Target, a YkgJ family cysteine cluster protein from a Spirochaetota bacterium: MNASNKISLCQPAQGKGCCVCCGLFNCADISLAGLEHFLSDATAEIRYSPVAGNIVRNFESLQKQYTFRETTTYVCPYMGFIDSNTPGCLMHPVVNNGIDRRDCSLFGKEICNDYFCPAYKLLDDRLKKILIRYTDNWYTYSIGIIDPLSFIWIVQLIEDKLGEPIVPEKSTTNSIVVTLVNRSLMMVADFFNTVPVPVFYYSEPEYHLHMRELSLNQSSSLNEGVRDTIKNAISAVFNDYS

Starting design, a 70-residue minibinder: MIPEKEKRKQVTIAHQIFYFVRTPEEVKEAEEKLKEIEKINKKYNDSVLDIAIKRVKFKIEEVKEELAKQ

The predicted pose of the binder on its target:
């Protein structure tokens, strides 16, 4: 039996969901606006279909409108908005009266249910709570899921400037930390839109190989500029509030 | 154990068949590709590829039935 009661990163709160392991970020345009359009169209396709259940939807219309990063990547057609601002699987039992309909997908419910993404393994409980509490929308939340090592690095930069660790259990949320986390994750997202990043969480070793040069925890020829930009942006905010 | 790059390649081919096969020509091509995936997985017995093969087989038969109604 899987430990399904552990802290979940897939849908921990309203507005904090992702479809990273379902291939959402394998779209060619992974900007916020681009992915909102994709998710809205995919939701409309499922919601307004005259046929429900295990029958595969007409993914061809989505394929014609949306380009994918390369032919060797996945984009599952059953991603969408499970509520107005939360991405998720539209076939998940949470949104289907407890019925798991994910057997309409290639992987099926058995594989989908048992998968734990790299972020789940790399983020300790404190960092998971920071990610959930200090992102202000599903998109920046999702960037922290796709690139947990960069998220950890950003948190460390902020803590160095604060002079103390972020304590996610505090009764009040530090608005400076919220601003810096979200602004920095948006810069990571913008960087990912400029490079081909095939994200395939199904194969953990392949994911780590692809992220080795891109994750900001270590300098590389690809990421040096965005690393410096994020460091400077964090420093500037603290100078403005000092 | 199947090498990770080979597994990714075969799962991706299965994904393309499962979601995009529509025409009689594509069905024929998909059946040939499926035989190749099966051949590879006889060597490795990867459980995920076993599942993908079964699901692609079901999808191809579903498409054939739809084409026969036309």
């Amino acid at each position: 039996m899987n430990a399904s009661n552990k802290i979940s990163l897939c849908q921990p709160a309203q507005g904090k969901g992702c479809c990273v392991c379902c291939g959402l970020f394998n779209c060619a345009d992974i900007s916020l606006a681009g992915l909102e359009h994709f998710l809205s169209d995919a939701t409309a396709e499922i919601r307004y279909s005259p046929v429900a259940g295990n029958i595969v939807r007409n993914f061809e219309s989505l394929q014609k409108q949306y380009t994918f990063r390369e032919t060797t990547t996945y984009v599952c057609p059953y991603m969408g908005f499970i509520d107005s601002n939360t991405p998720g699987c539209l076939m998940h039992p949470v949104v289907n009266n407890g019925i798991d309909r994910r057997d309409c997908s290639l992987f099926g419910k058995e594989i989908c249910n048992d998968y734990f993404c790299p972020a789940y393994k790399l983020l300790d409980d404190r960092l998971k709570k920071i990610l959930i509490r200090y992102t202000d929308n599903w998109y920046t939340y999702s960037i922290g899921i796709i690139d947990p090592l960069s998220f950890i690095w950003i948190v460390q930069l902020i803590e160095d400037k604060l002079g103390e660790p972020i304590v996610p259990e505090k009764s009040t949320t530090n608005s400076i930390v919220v601003t810096l986390v979200n602004r920095s994750l948006m810069m990571v997202a913008d960087f990912f839109n400029t490079v081909p990043v095939p994200v395939f969480y199904y194969s953990e070793p392949e994911y780590h190989l692809h992220m080795r040069e891109l994750s900001l925890n270590q300098s590389s020829s690809l990421n040096e500029g965005v690393r410096d930009t994020i460091k400077n942006a964090i420093s500037a905010v603290f100078n403005d509030y000092s | 154990m199947i090498p990770e790059k080979e597994k990714r390649k075969q799962v991706t081919i299965a994904h393309q068949i499962f979601y995009f096969v529509r025409t009689p020509e594509e069905v024929k091509e998909a059946e040939e590709k499926l035989k190749e995936i099966e051949k590879i997985n006889k060597k490795y017995n990867d459980s995920v590829l076993d599942i993908a093969i079964k699901r692609v087989k079901f999808k191809i038969e579903e498409v054939k039935e739809e084409l026969a109604k036309q």

The site was built largely from target loops, including N54–F59, T72–Y78 and S105–G108, along with helical residues such as Q63, I111 and E206. The starting binder lay against it through helix 1, with further contacts from helix 3. All structures and outcomes here were computed, and none was measured in an assay.

In trial 1, K7D, F20I and R55K together were predicted to be strongly unfavorable for binding. In helix 1, K7 had packed against target Y202, and F20 against target F59 and Q63. In helix 3, R55 had hydrogen-bonded to the target backbone at D103, S105 and L106. The variant could not be placed reliably on the target. A reversed charge, a lost ring and a lost guanidinium group were all possible causes, and the starting design remained the running best.

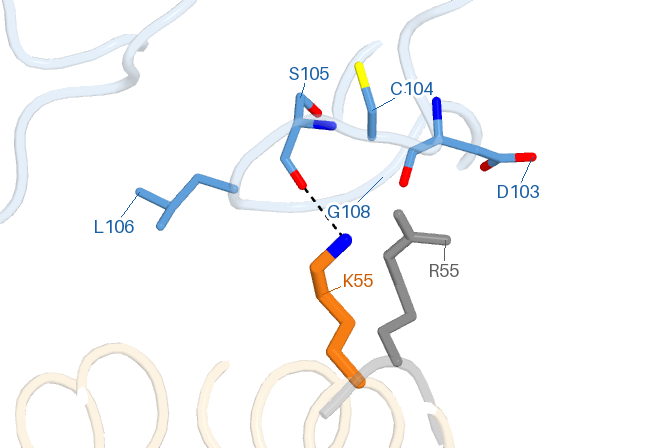
R55K near target D103, S105 and L106, with the old side chain gray, the new one orange and target residues blue. Only one of the repeated predictions is pictured each time, with dashes for its possible hydrogen bonds; the text follows the consensus of the predictions, so the two can differ.

After H15Q in trial 2, the binder showed a large predicted gain in affinity over the running best. H15, in helix 1, had only packed against target Y74. Glutamine kept that contact and added hydrogen bonds to the backbone of target T73 and V75. Its flexible amide, both donor and acceptor, probably reached the loop's exposed peptide groups more easily than the imidazole ring. Elsewhere, binder E4 gained a hydrogen bond to target H210, and binder F20 lost touch with target Q63. H15Q was carried forward.

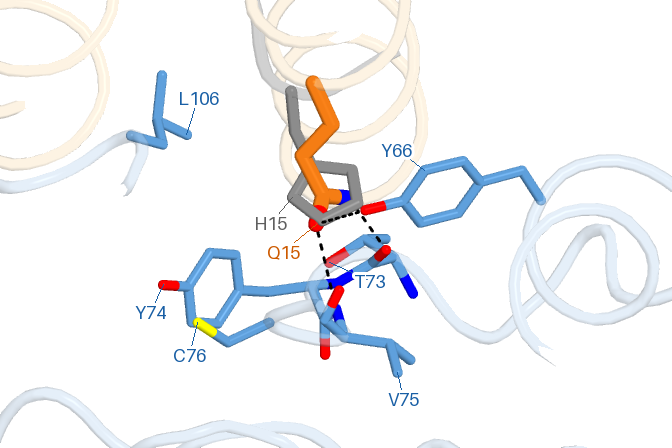
H15Q beside target T73, Y74 and V75.

Trial 3, K54R, was annotated as affinity-reducing in the prediction. Neither lysine nor arginine at this helix 3 position held a steady contact with the target, and the charge was unchanged. The only contact change was new packing of binder V11 on target F107, which did not explain the loss. K54 was retained.

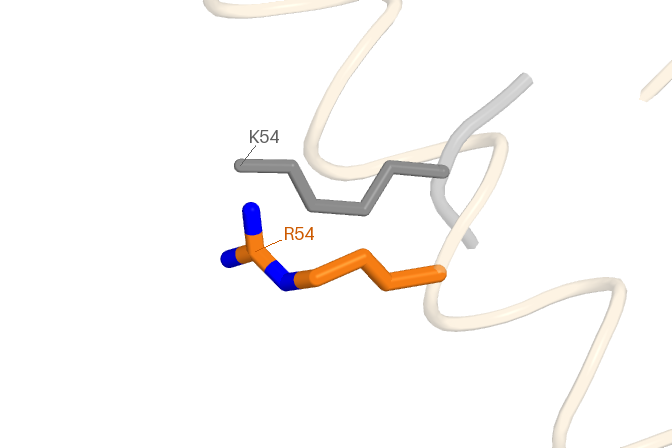
K54R, with no target residue close enough to be drawn.

The trial 4 variant, with E4H, T12M and F20L, was expected to bind far less tightly than the running best. In helix 1, E4 had hydrogen-bonded to target H210, T12 had grazed target T72 and T73, and F20 had rested on target V56 and Y66. Leucine may have covered that last surface less well than a ring, but the variant's position was uncertain and no substitution could be singled out. It was dropped.

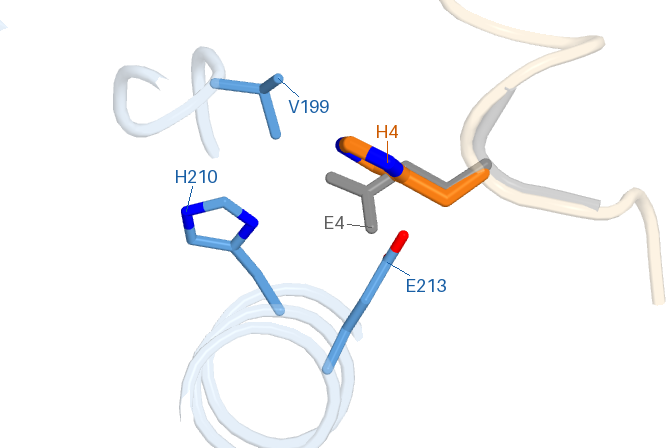
E4H near target V199, H210 and E213, with the variant laid onto the earlier design's pose.

In trial 5, F18A with F20L was computed to be strongly unfavorable for binding. F18 had covered target C104, S105 and L106, while F20 met target V56 and Y66. No dependable binding mode emerged. Removing both rings from helix 1 plausibly gave up too much buried nonpolar surface, though their separate shares were unknown. Both phenylalanines stayed.

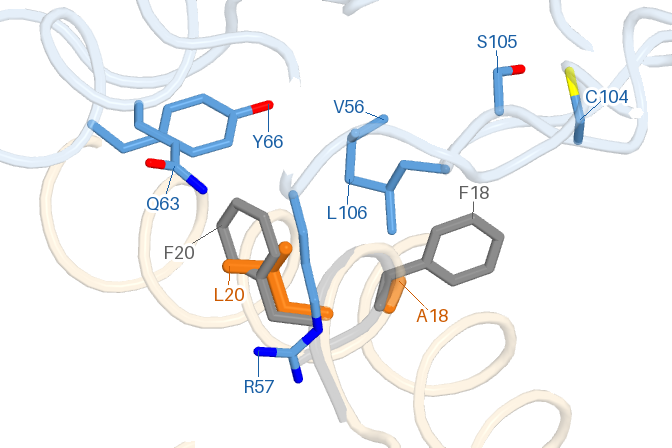
F18A and F20L near target V56, Y66 and C104–L106, with the variant laid onto the earlier design's pose.

After E4N, V11W and Y19M in trial 6, the modelled affinity fell far below that of the running best. In helix 1, E4 had bonded to target H210 and V11 had packed against target Y74. Y19 had packed against target P77, S105 and L106 and hydrogen-bonded to the L106 backbone. Methionine lacks the hydroxyl for such a bond, and tryptophan may have crowded valine's space. With no trustworthy complex, these remained guesses, and the set was discarded.

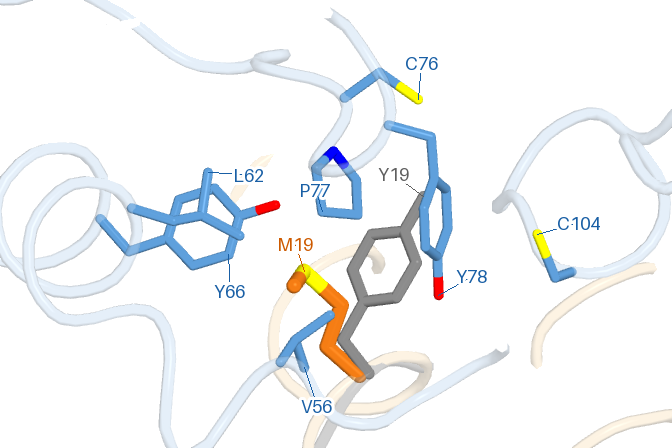
Y19M near target L62, Y66 and P77, with the variant laid onto the earlier design's pose.

The predicted annotation for E4W, trial 7, was strongly affinity-reducing. E4, near the start of helix 1, had both packed against and hydrogen-bonded to target H210. This substitution alone left the binder without a well-defined placement. The large indole may have fitted poorly against the target helix, so the glutamate stayed in the running best.

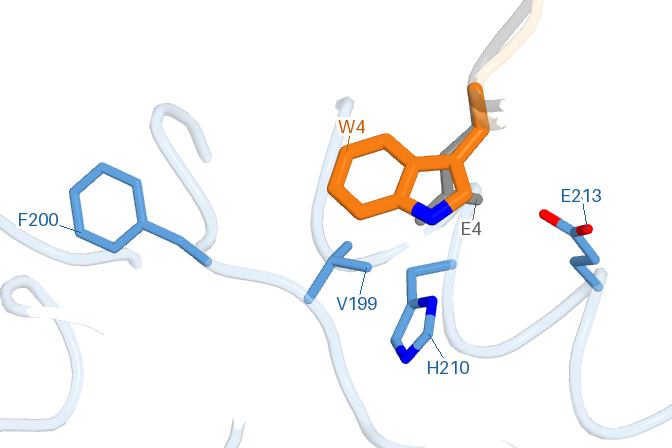
E4W near target V199, F200 and H210, with the variant laid onto the earlier design's pose.

The trial 8 variant, R8N with Y19K, was predicted to bind much less tightly than the running best. R8, in helix 1, had packed against target V199, and Y19 had spanned target P77 and L106. Asparagine shortened the first side chain, while lysine put a charge where a ring had met nonpolar residues. Either could have caused the uncertain placement that followed, and neither was kept.

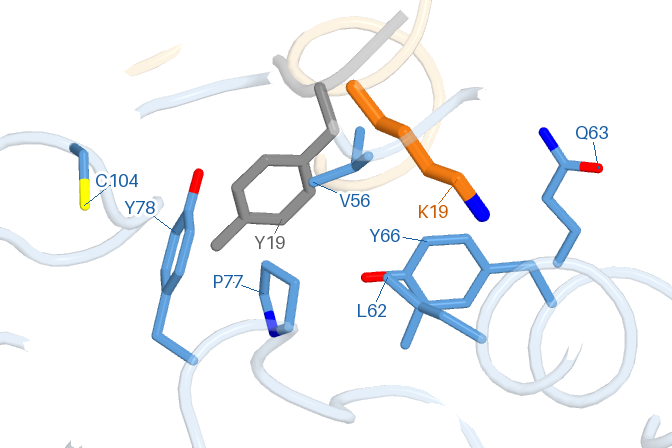
Y19K near target L62, Y66 and P77, with the variant laid onto the earlier design's pose.

In trial 9, D46E was predicted to be unfavorable for binding. This binder loop position had no steady target contact with either acid. Elsewhere, binder E4 lost its hydrogen bond to target H210 and sat close to target E206, a pairing of like charges. That may have outweighed a new salt bridge from binder R22 to target E60 and renewed packing of binder F20 on target Q63. The effect appeared indirect, and D46 was retained.

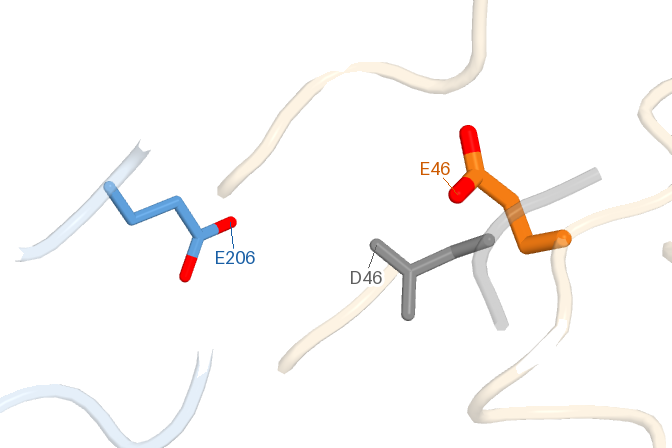
D46E near target E206.

After R8L in trial 10, the binder showed a large computed loss in affinity relative to the running best. R8 had only been packing against target V199, yet with leucine the complex could no longer be modelled with confidence. That contact alone did not explain so large a loss. Arginine's reach or charge may have mattered, since it had formed a salt bridge with target E206 in the starting design. R8 stayed.

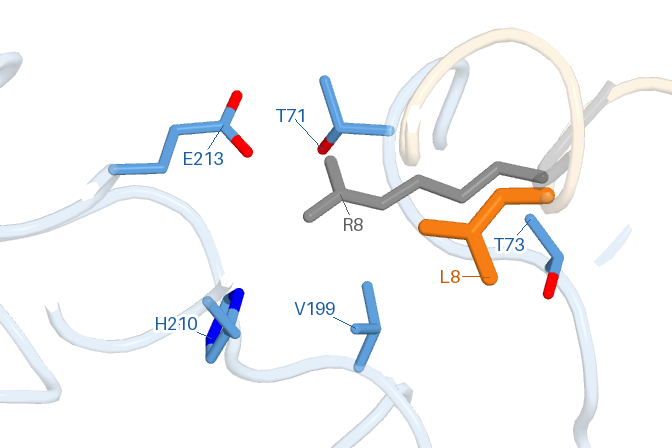
R8L near target T73, V199 and H210, with the variant laid onto the earlier design's pose.

Trial 11, V11M with F18Y, was annotated as strongly affinity-reducing in the prediction. In helix 1, V11 had packed against target Y74, and F18 against target C104–L106. Both replacements were larger, and tyrosine added a hydroxyl that is costly to bury without a partner. Crowding was plausible, but no reliable arrangement was found to confirm it. The pair was dropped.

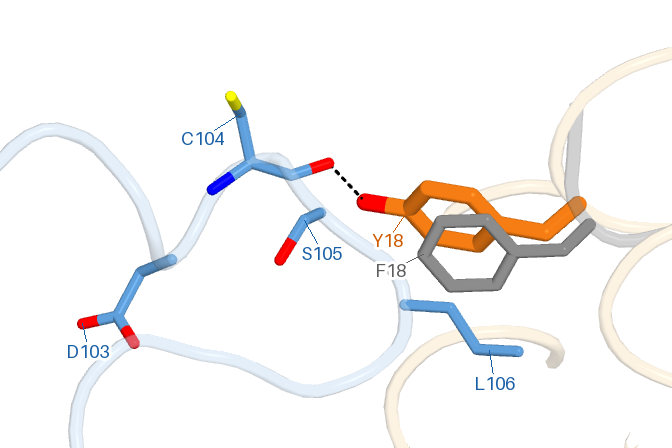
F18Y beside target D103, C104, S105 and L106.

The trial 12 variant, with Q15Y, F18Y and E26D, was expected to bind far more weakly than the running best. Q15Y replaced the amide bonded to the backbone of target T73 and V75 with a bulky ring, and F18Y again altered the contact with target C104–L106. E26, in helix 2, had no steady target contact. The helix 1 substitutions were thus the likelier causes, though the variant's placement was unresolved. None was kept.

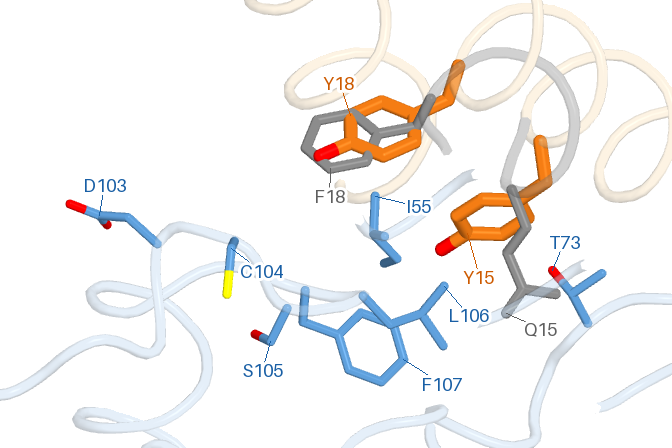
Q15Y and F18Y near target T73 and C104–F107.

In trial 13, M1F, K9E and Q15R together were computed to be strongly unfavorable for binding. M1, at the binder's N terminus, had only brushed target E206, and K9 in helix 1 had no steady partner. Arginine at position 15 may have been too long to reproduce glutamine's bonds to the target backbone. The predicted complex was too uncertain to separate that from the other changes, and the running best stood.

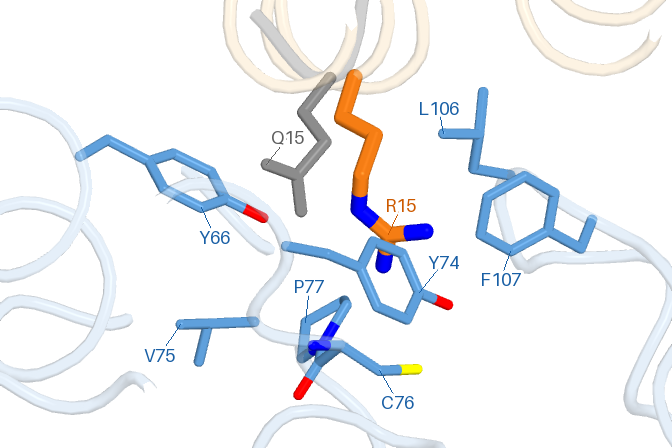
Q15R near target Y66, Y74 and V75, with the variant laid onto the earlier design's pose.

After R8N, Y19D and F20L in trial 14, the predicted affinity dropped far below that of the running best. These helix 1 positions had met target V199, the P77 and L106 patch, and V56 and Y66, respectively. All three side chains shrank, and aspartate brought a charge to a largely nonpolar patch. No credible binding mode remained, the causes could not be separated, and the set was discarded.

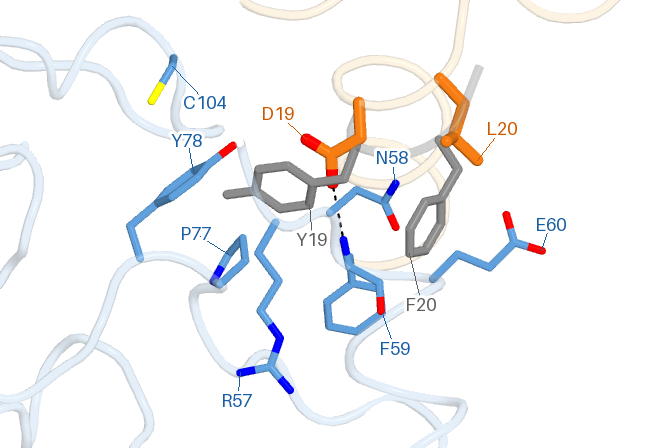
Y19D and F20L near target R57, F59 and P77.

The predicted annotation for trial 15, R55N with K59Q, was affinity-enhancing. In helix 3, R55 had packed against target L106 and F107 and bonded to the backbone of target D103, S105 and L106. Asparagine kept only the bond to L106. K59 had lacked a steady partner, whereas glutamine packed against target N54. Binder V11, Q16 and F20 gained packing on target F107, Y66 and L62, respectively, while binder E4 lost its bond to target H210. The smaller, neutral amides may have let the binder settle more closely. Neither could be credited alone, and both were carried forward.

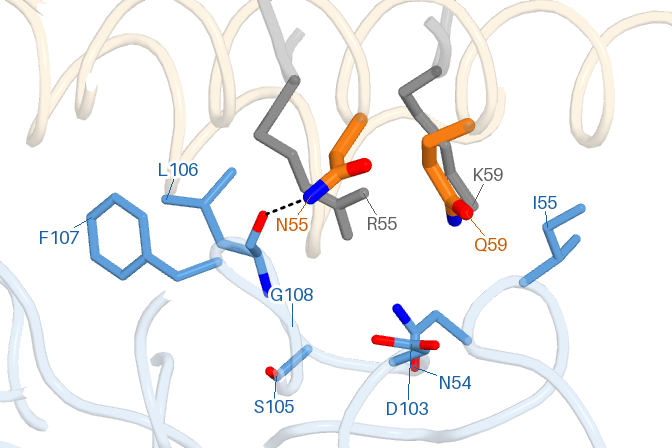
R55N and K59Q near target N54, I55, L106 and F107.

The trial 16 variant, with E4H, A52L and E66L, was predicted to bind more tightly than the running best. E4 now lay against the like-charged target E206; histidine removed that pairing and packed against target L209 and H210. In helix 3, A52 had touched only target L106, while leucine also reached F107 and I111. Binder position 66 packed against target I55 before and after, but leucine was the better chemical match. These changes apparently outweighed the loss of binder Q15's bond to target T73 and of binder V11 and V48 packing on target F107. E4H had also been in the weaker trial 4 variant, so its own contribution was unclear. All three were carried forward.

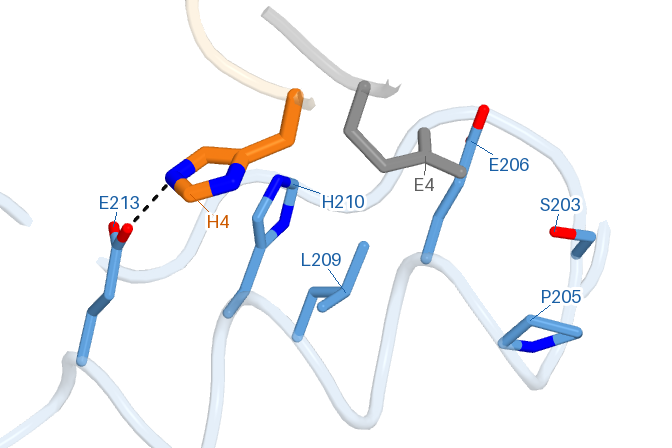
E4H near target E206, L209 and H210.

In trial 17, M1I with R8W was predicted to be unfavorable for binding. Binder M1 had packed against target L209, a contact isoleucine did not hold. R8 had packed against target T72, whereas tryptophan also reached target Y74, F107, Y201, Y202 and E206, hydrogen-bonding to the last. Binder T12 gained a bond to the target T71 backbone, but binder K7 lost target Y202, and binder Y19 and F20 lost target L62. The indole may have made its contacts by shifting helix 1 away from others, although M1I could also have been responsible. The pair was dropped.

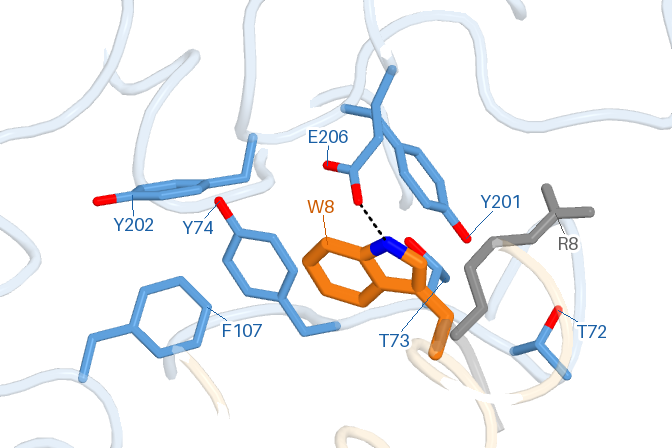
R8W among target T72, Y74, F107, Y202 and E206.

The overall best was the trial 16 design, carrying E4H, H15Q, A52L, R55N, K59Q and E66L. It had a confidently modelled interface and was predicted to bind far better than the start.

Final design: MIPHKEKRKQVTIAQQIFYFVRTPEEVKEAEEKLKEIEKINKKYNDSVLDILIKNVKFQIEEVKELLAKQ

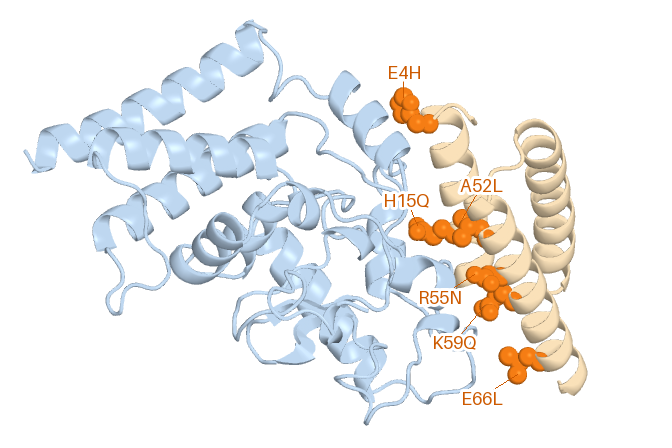
The whole final complex, with the target pale blue, the binder pale orange and side chains that differ from the start as orange spheres.

For this target, the predictions favored an aromatic cluster on helix 1, with binder F18 on target C104–L106, Y19 between target P77 and L106, and F20 on target F59, L62, Q63 and Y66. Every variant that altered these rings fared much worse, though always with more than one substitution. The clearest single preference was glutamine at binder position 15, which finally hydrogen-bonded to target Y66 and the V75 backbone. On helix 3, the predictions favored, in combination, leucine at 52 against target L106, F107 and I111, leucine at 66 against target I55, and neutral amides at 55 and 59 bonding to the target L106–F107 backbone and N54. Near target E206–H210, they favored histidine at binder position 4, again in combination, with K7 forming a salt bridge to target E206 and R8 left in place. They disfavored tryptophan at 4 and leucine at 8, and even the conservative K54R and D46E, at positions with no steady contact when tried, lowered the predicted affinity.